Reshaping a nanobody against a cupin domain-containing protein

A phenylalanine sits in a loop of the target, a cupin domain-containing protein from Staphylococcaceae, with greasy strand residues and a charged loop elsewhere in the site. The structures and binding effects described here are all computed predictions, not measurements.

Target sequence: MIYNEKNSLKIDNHFGGKGTIEIFKHVSKGDLDTIDMVANVVLPKGSSIGYHLHDKDAEIYNIVRGKGLFTDENKKEHIVGPNDCCVIKKGQSHGIENVGDEDLEFIAILF

Starting nanobody, the first lead: EVQLVESGGGLVQAGGSLRLSCVASGISLSDDYLAWYRQPPGNERDWVATITKNGPTYADSVKGRFTVSRDNAKNTLYLQMNSLEPEDTATYYCWDFDNNIWGQGTLVTVSS

Predicted complex (target, then binder):
């Protein structure tokens, strides 16, 4: 089965971040037994997802395009770009900000 | 029909408390990503709090004063608002991310 959601969800101040981001949820909760979401996430210039805890799940951001500032579980900041894979394990917190001049886009997998 | 309906808004004096409710029908809120937003008069909508299976997260302006919770048996999201300030005056909306559904809003007015 091919999933390709064309309509975005627009989220203001996601987890206290800046601006409005877009999430294209291709795979939603209930579609699979072990994965809660697979989405393309687009952060326009200057926008961010606020720092937040994954107590009972894990997440992967696989960067598609743009330049991001990923804040890891130790509050250490990392510049990330295409093909970088950000891993957030159960019990860890993270955030991400677009620090480039173009859209930051990544595939988010929540499980 | 799928709906979210907020209630519990009203006029309250500064320092007072209110509890907002958001009741879902036609869908289950269990383990959904749920959020409260507010829109002050004449201003943009601001994020207030989010609750997921990972627990709650709050805007800095409301930390320690507001508590978000859910009661799955009643299919209801709550926002307990304590130590209210005039700056908390807004229309409060609940939002279900998983279903992309907004409520109609409930007005909270905090007087000095």
């Amino acid at each position: 089965m091919i999933y390709n959601e064309k309509n975005s969800l627009k989220i203001d101040n996601h987890f206290g971040g800046k601006g409005t981001i877009e999430i294209f949820k291709h795979v939603s909760k209930g579609d699979l037994d072990t994965i809660d979401m697979v989405a393309n996430v687009v952060l326009p210039k200057g926008s961010s997802i606020g720092y937040h805890l994954h107590d009972k799940d894990a997440e992967i951001y696989n960067i598609v395009r743009g330049k991001g500032l990923f804040t890891d579980e130790n509050k250490k900041e990392h510049i990330v770009g295409p093909n970088d894979c950000c891993v957030i394990k159960k019990g860890q917190s993270h955030g991400i900000e677009n620090v480039g001049d173009e859209d930051l886009e990544f595939i988010a997998i929540l499980f | 029909e799928v709906q979210l309906v907020e209630s519990g808004g009203g006029l309250v004096q500064a320092g007072g408390s209110l509890r907002l409710s958001c009741v879902a029908s036609g869908i289950s809120l269990s383990d959904d990503y749920l959020a409260w937003y507010r829109q002050p008069p004449g201003n943009e909508r601001d994020w207030v709090a989010t609750i997921t299976k990972n627990g709650p997260t709050y805007a800095d302006s409301v930390k320690g004063r507001f508590t978000v919770s859910r009661d799955n048996a009643k299919n209801t999201l709550y926002l307990q608002m304590n130590s209210l300030e005039p700056e908390d005056t807004a229309t409060y909306y609940c939002w279900d991310f998983d279903n992309n559904i907004w409520g109609q809003g409930t007005l909270v007015t905090v007087s000095s």

Numbering runs sequentially along each chain, without an antibody scheme. Every substitution is in the binder and is made on the current lead, the best design so far.

Problem: With p.Thr50Asn, does the binder become less sticky toward the target?

Solution: Yes, it is predicted to be less sticky. Thr50 in CDR2 rests against target Phe15, while the variant cannot be placed reliably. Asparagine is more polar and lacks threonine's methyl group, so it probably suits the ring less well.

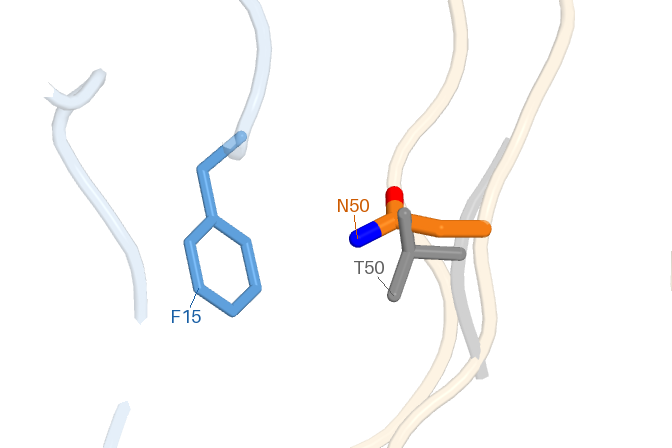
The p.Thr50Asn substitution beside target Phe15, with the old side chain gray, the new one orange and target residues blue. In every panel, a dashed line is a polar contact in that particular model; the discussion ignores those that don't recur across predictions.

Problem: Does the variant with p.Asp98Tyr and p.Asn100Arg bind more tightly or more loosely than the current lead?

Solution: Far more loosely, by prediction. In CDR3, Asp98 forms salt bridges with target Lys25 and Lys29, and Asn100 lies against target Leu9. No dependable pose emerges for the variant. Removing an acid and adding a base near lysines may be unfavorable, but neither change is tested alone.

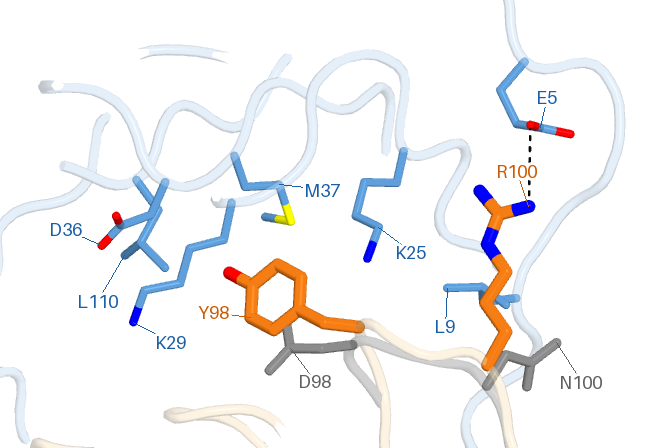
The p.Asp98Tyr and p.Asn100Arg substitutions near target Leu9, Lys25 and Lys29.

Problem: Is p.Thr52Lys likely to strengthen binding?

Solution: No, it is predicted to weaken it. Thr52 in CDR2 has no lasting contact with the target, and the lysine variant's placement is uncertain, so the contacts offer no explanation.

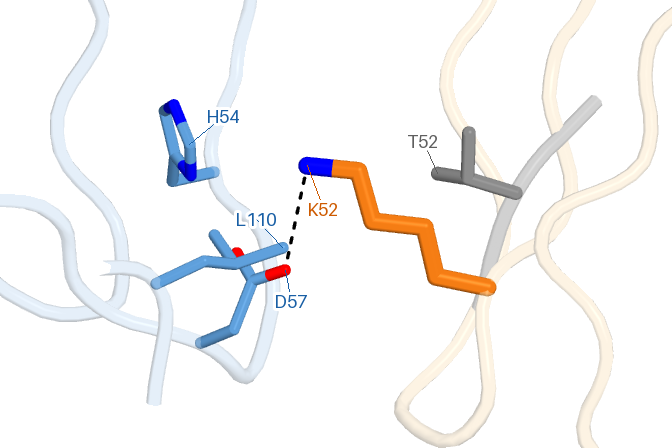
The p.Thr52Lys substitution with target His54 and Asp57.

Problem: Do p.Tyr33Phe, p.Asn54Arg and p.Phe97Leu together improve, impair or maintain binding?

Solution: They are expected to impair it severely. Tyr33 in CDR1 touches target Phe15 and hydrogen-bonds to His14. Asn54 in CDR2 hydrogen-bonds along the target loop from Asp55 to Asp57, and Phe97 in CDR3 covers target Leu9, Ile11, Ile23, Lys25 and Met37. All three areas change at once and the modelled complex becomes unreliable, leaving no single culprit.

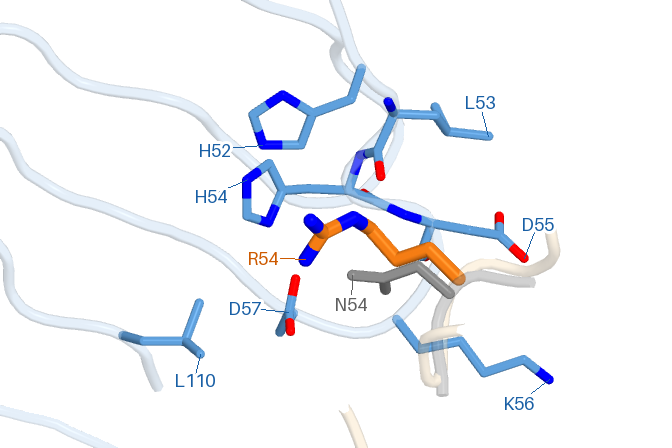
The p.Asn54Arg substitution near target Asp55, Lys56 and Asp57, with the variant laid onto the earlier design's pose.

Problem: I need a binder at least as good as the current lead. Does p.Thr57Ile with p.Asn100Gly clear that bar?

Solution: No, it is predicted to fall short. Thr57 in CDR2 contacts target Phe15, and Asn100 contacts target Leu9. Isoleucine removes a hydroxyl, while glycine removes a side chain and may loosen CDR3. Without a trustworthy pose, either could be responsible.

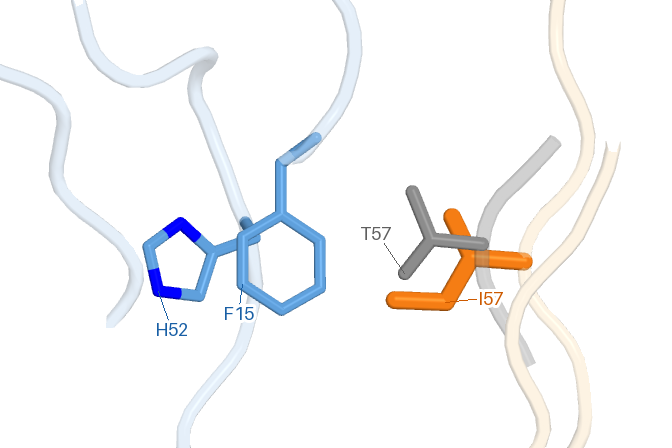
The p.Thr57Ile substitution beside target Phe15 and His52.

Problem: If we introduce p.Lys53Gln, p.Gly55Asn and p.Thr57Tyr, should we expect the binder to improve?

Solution: Yes, improvement is expected, and this becomes the current lead. All three lie in CDR2. Gln53 gives up the lysine's salt bridge to target Asp36, instead leaning on target Lys56 and hydrogen-bonding to Asp57. Asn55 adds a hydrogen bond to target Asp55 where glycine had no regular contact.

Tyr57 keeps the contact with target Phe15, extends to His52 and hydrogen-bonds to the backbone of Leu53. Meanwhile binder Tyr33 leaves target His14 for Asp57. A broad ring with a polar tip seems well suited to position 57, though the credit here belongs to the trio.

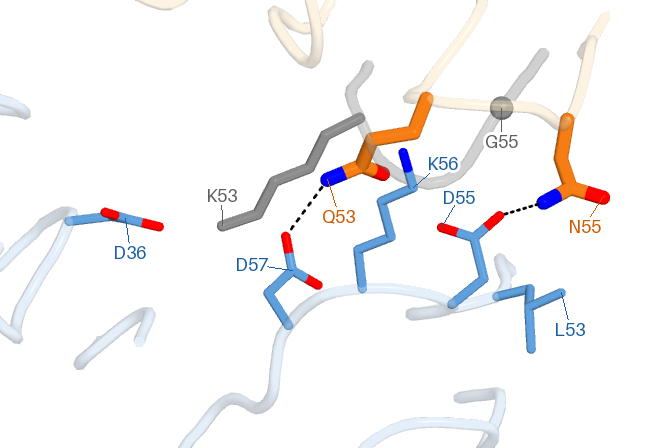
The p.Lys53Gln and p.Gly55Asn substitutions near target Asp36, Asp55, Lys56 and Asp57.

Problem: With p.Asp31Glu, p.Tyr57Ala and p.Asp98Ser, does the binder become less sticky?

Solution: Yes, far less sticky in the prediction. In the lead, Asp31 in CDR1 pairs with target Lys56, and Asp98 with target Lys29. Glutamate lengthens the first acid, serine removes the second, and alanine strips away the ring lying on target Phe15 and His52. The variant finds no convincing pose, and the costs cannot be separated.

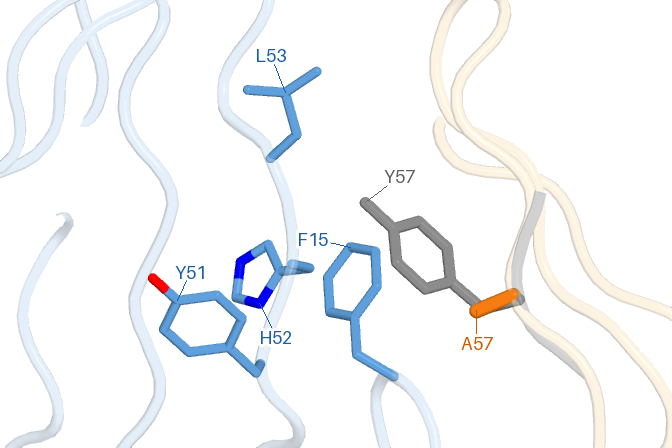
The p.Tyr57Ala substitution near target Phe15, His52 and Leu53.

Problem: Does the variant with p.Asp31Asn and p.Gln53Lys bind more tightly or more loosely than the current lead?

Solution: It is predicted to bind much more loosely. Binder Asp31 and Gln53 both meet target Lys56. Neutralizing one and making the other positive plausibly turns attraction into repulsion, although the variant's pose is too uncertain to confirm this.

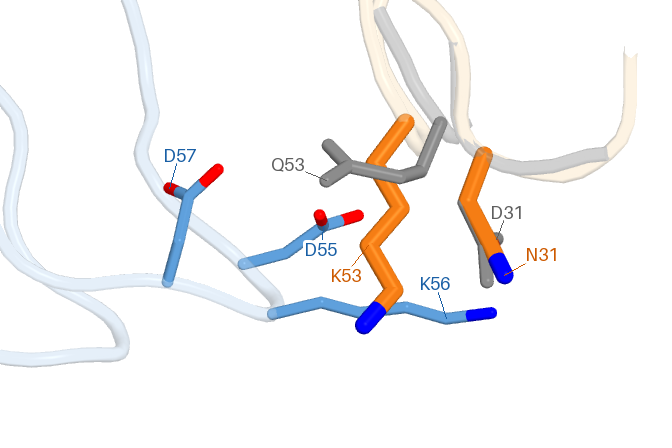
The p.Gln53Lys and p.Asp31Asn substitutions near target Asp55, Lys56 and Asp57, with the variant laid onto the earlier design's pose.

Problem: Is p.Asp98Trp likely to strengthen binding?

Solution: Yes, stronger binding is predicted, and Trp98 is carried forward. The backbone hydrogen bond to target Lys25 survives, and the large indole spreads over target Lys29, Asp36, Met37 and Leu110. Binder positions 98 and 32 both lose their salt bridges to target Lys29. Burying more surface apparently outweighs those charge pairs, which water would partly screen.

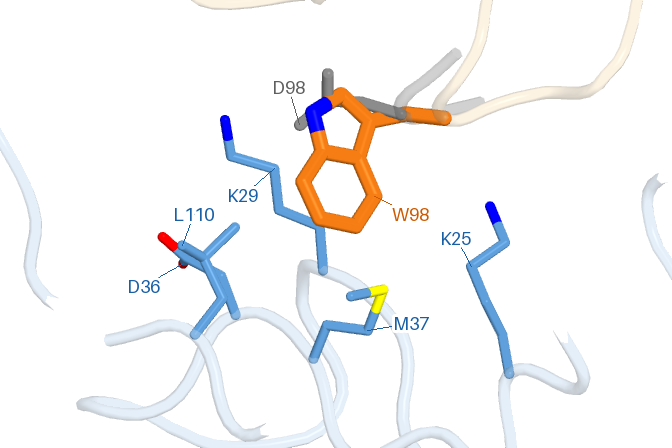
The p.Asp98Trp substitution among target Lys25, Lys29, Asp36, Met37 and Leu110.

Problem: Estimate whether p.Tyr57Gly improves, impairs or maintains binding.

Solution: It likely impairs it, by a large predicted margin. Glycine keeps none of the tyrosine's contacts with target Phe15, His52 and Leu53, and binder Asn55 loses its bond to target Asp55. New hydrogen bonds from binder Gln53 do not compensate. This lone substitution shows how much the lead depends on Tyr57.

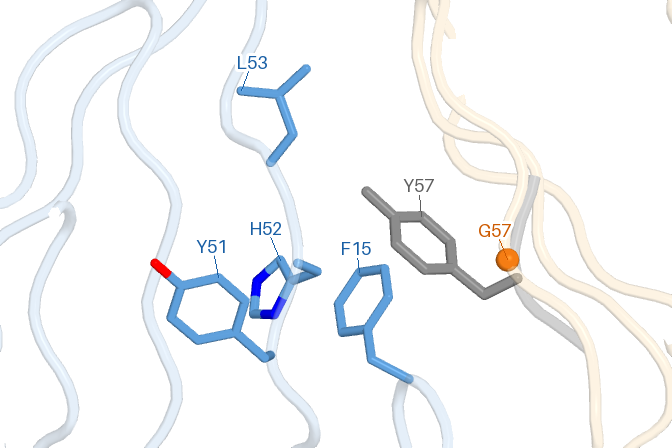
The p.Tyr57Gly substitution near target Phe15, His52 and Leu53.

Problem: Does the variant with p.Gln53Arg and p.Tyr57Thr at least match the current lead?

Solution: No, the prediction puts it below the lead. Arg53 lies against target Lys56 as glutamine does, but Thr57 only grazes target Phe15, Tyr51 and His52. Binder Asn54 and Asn55 also lose hydrogen bonds to target Asp55. The missing ring is a likely cause, though arginine beside a lysine may contribute.

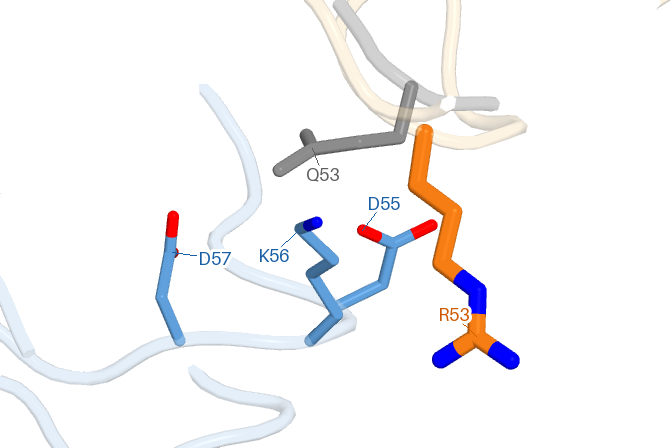
The p.Gln53Arg substitution beside target Asp55, Lys56 and Asp57.

Problem: If we introduce p.Tyr57Asp, should we expect the binder to improve?

Solution: No, expect a steep decline. The aspartate merely brushes target Phe15, His52 and Leu53, and the tyrosine's hydrogen bond is gone, as is that of binder Asn55. A short, charged side chain that prefers water seems a poor substitute for a ring here.

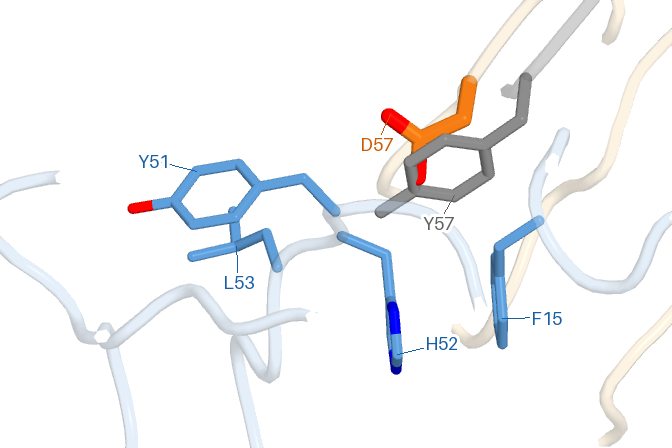
The p.Tyr57Asp substitution near target Phe15, His52 and Leu53.

Problem: With p.Tyr57Phe, p.Phe97Tyr and p.Asn100His, does the binder become less sticky?

Solution: Yes, it is computed to be much less sticky, and no credible pose remains. Phe57 lacks the hydroxyl that can bond to the backbone of target Leu53. Tyr97 brings a hydroxyl to the greasy patch around target Ile11, and His100 puts a ring where asparagine meets target Leu9. Any of these modest changes could matter.

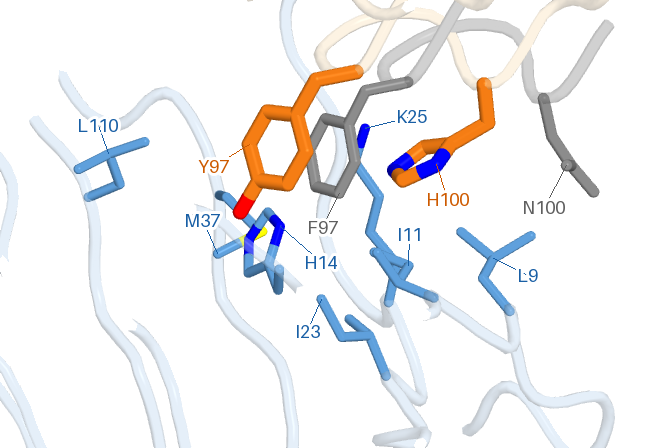
The p.Phe97Tyr and p.Asn100His substitutions near target Leu9, Ile11, Ile23 and Met37.

Problem: Does the variant with p.Asn55Thr and p.Trp98Asp bind more tightly or more loosely than the current lead?

Solution: Neither; it is predicted to bind about as well, and the lead stands. Thr55 preserves the hydrogen bond to target Asp55. Asp98 surrenders the indole's wider packing, but it and binder Asp32 regain salt bridges to target Lys29. Binder Thr52 and Gln53 also pick up bonds to target Asp55, which may offset the loss of tryptophan.

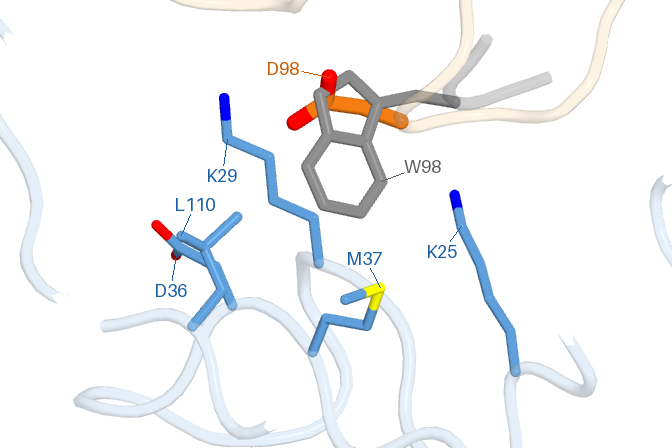
The p.Trp98Asp substitution near target Lys25, Lys29 and Met37.

Problem: Are p.Thr52Lys and p.Phe97Val together likely to strengthen binding?

Solution: Yes, a gain is predicted, and both join the current lead. Lys52 touches target Phe15, as Thr52 does by this stage, and adds a salt bridge to target Asp57. Val97 keeps only target Ile11 from the phenylalanine's broad footprint, while binder Trp98 now reaches target Leu9, perhaps using the freed space. Binder Tyr33 returns to target His14.

The same lysine fares worse alone in round 3, so any benefit seems to depend on the remodelled CDR2, on Val97 or on both.

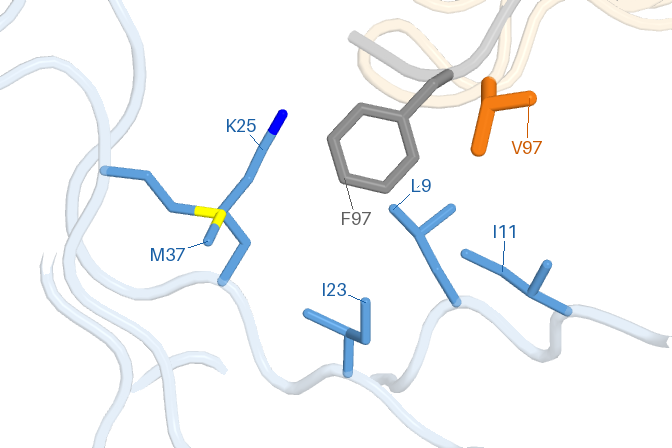
The p.Phe97Val substitution near target Leu9, Ile11, Ile23 and Met37.

Problem: Do p.Lys52Thr, p.Gln53Lys and p.Trp98Asp together improve, impair or maintain binding?

Solution: They are predicted to impair it greatly. The binder shifts on the target. Thr52 trades the salt bridge to target Asp57 for a hydrogen bond to Asp55, and Lys53 sits against the like-charged target Lys56. Asp98 pairs with that lysine in place of binder Asp31, abandoning the tryptophan's contacts with target Leu9, Ile23 and Met37. With only valine at 97, losing the indole may cost more than in round 14, but it is not isolated.

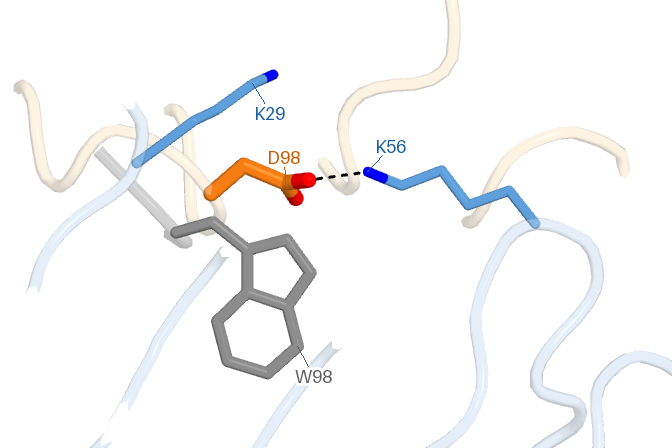
The p.Trp98Asp substitution with target Lys29 and Lys56, the old binder laid onto the new pose.

Problem: I need something no weaker than the current lead. Does p.Asn55Thr with p.Tyr57Thr clear that bar?

Solution: No, its predicted binding falls short. Thr55 settles against target Leu53, which the asparagine only skims, but Thr57 retains just a faint touch on target Phe15. As in round 11, losing the tyrosine's ring and hydrogen bond is the likelier cause.

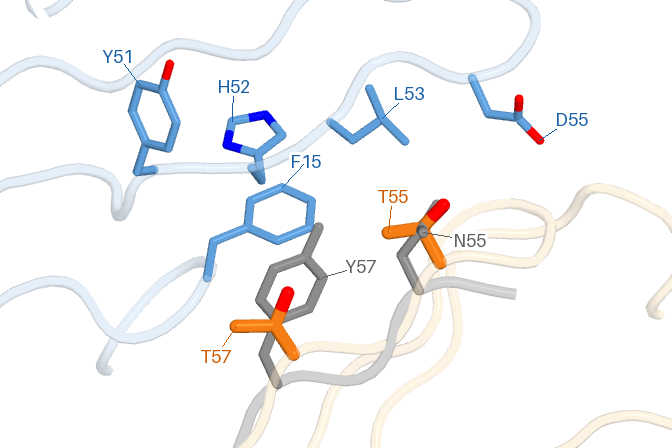
The p.Tyr57Thr and p.Asn55Thr substitutions near target Phe15, His52, Leu53 and Asp55.

Problem: If we introduce p.Tyr57Arg, should we expect the binder to improve?

Solution: No, a large decline is expected, and the variant cannot be positioned with confidence. Arginine is long and donates hydrogen bonds, but it is also flexible and charged. Reach alone apparently cannot replace a rigid ring against target Phe15 and His52.

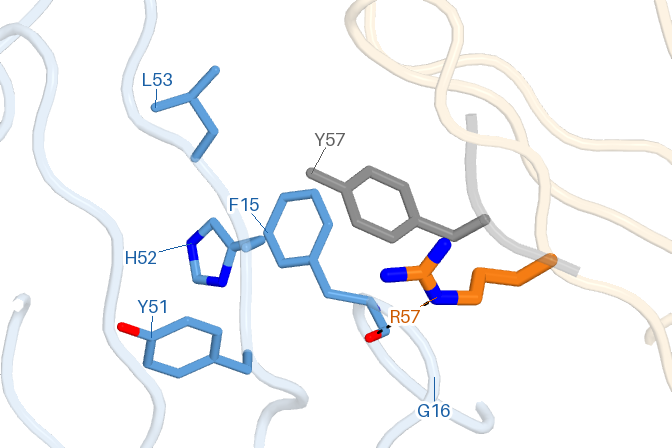
The p.Tyr57Arg substitution near target Phe15, His52 and Leu53.

Problem: With p.Leu29Ile and p.Tyr33Thr, does the binder become less sticky?

Solution: No, it is predicted to become stickier, and both CDR1 substitutions are kept. Binder position 29 makes no sustained target contact before or after. Thr33 lets go of target His14 but stays on Phe15. Binder Trp47 gains contact with target Phe15, Lys52 with target His52, and Trp98 with target Ile11. The smaller threonine may let these neighbors settle closer, though Ile29 could help by shaping the loop.

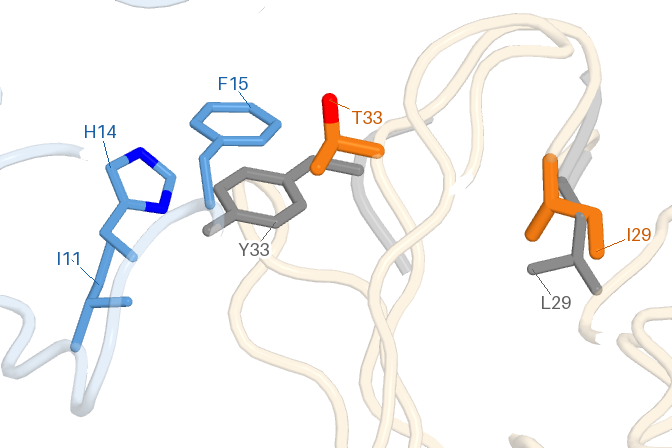
The p.Tyr33Thr and p.Leu29Ile substitutions with target Ile11, His14 and Phe15.

This design is the best overall, with a confidently modelled interface and far better predicted binding than the start. It carries p.Leu29Ile, p.Tyr33Thr, p.Thr52Lys, p.Lys53Gln, p.Gly55Asn, p.Thr57Tyr, p.Phe97Val and p.Asp98Trp.

Final sequence: EVQLVESGGGLVQAGGSLRLSCVASGISISDDTLAWYRQPPGNERDWVATIKQNNPYYADSVKGRFTVSRDNAKNTLYLQMNSLEPEDTATYYCWDVWNNIWGQGTLVTVSS

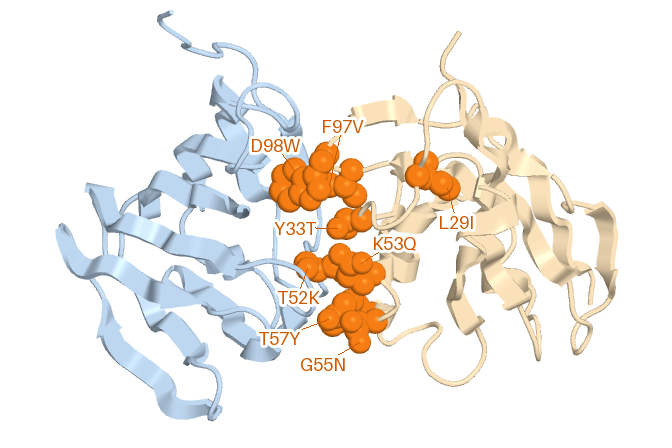
The whole final complex, with the target pale blue, the binder pale orange and side chains that differ from the start as orange spheres.

The predictions favor a binder that encloses target Phe15, here with Thr33, Trp47, Thr50, Lys52 and Tyr57. Tyrosine at 57 is the best-supported choice, offering a ring for target Phe15 and His52 and a hydrogen bond to the Leu53 backbone. On the strands, target Leu9, Ile11, Ile23 and Met37 suit hydrophobic cover from binder Trp95, a compact Val97 and a large Trp98. Framework Tyr37 adds a hydrogen bond to the backbone of target Asp12.

Along the charged loop, the predictions favor matched partners: binder Asp31 for target Lys56, Lys52 for target Asp57 in this setting, a neutral Gln53, and a small polar residue at 55 for target Asp55. They argue against small or charged replacements for Tyr57, against asparagine at 50 and, less firmly because it is never tested alone, against restoring a positive charge at 53 beside target Lys56.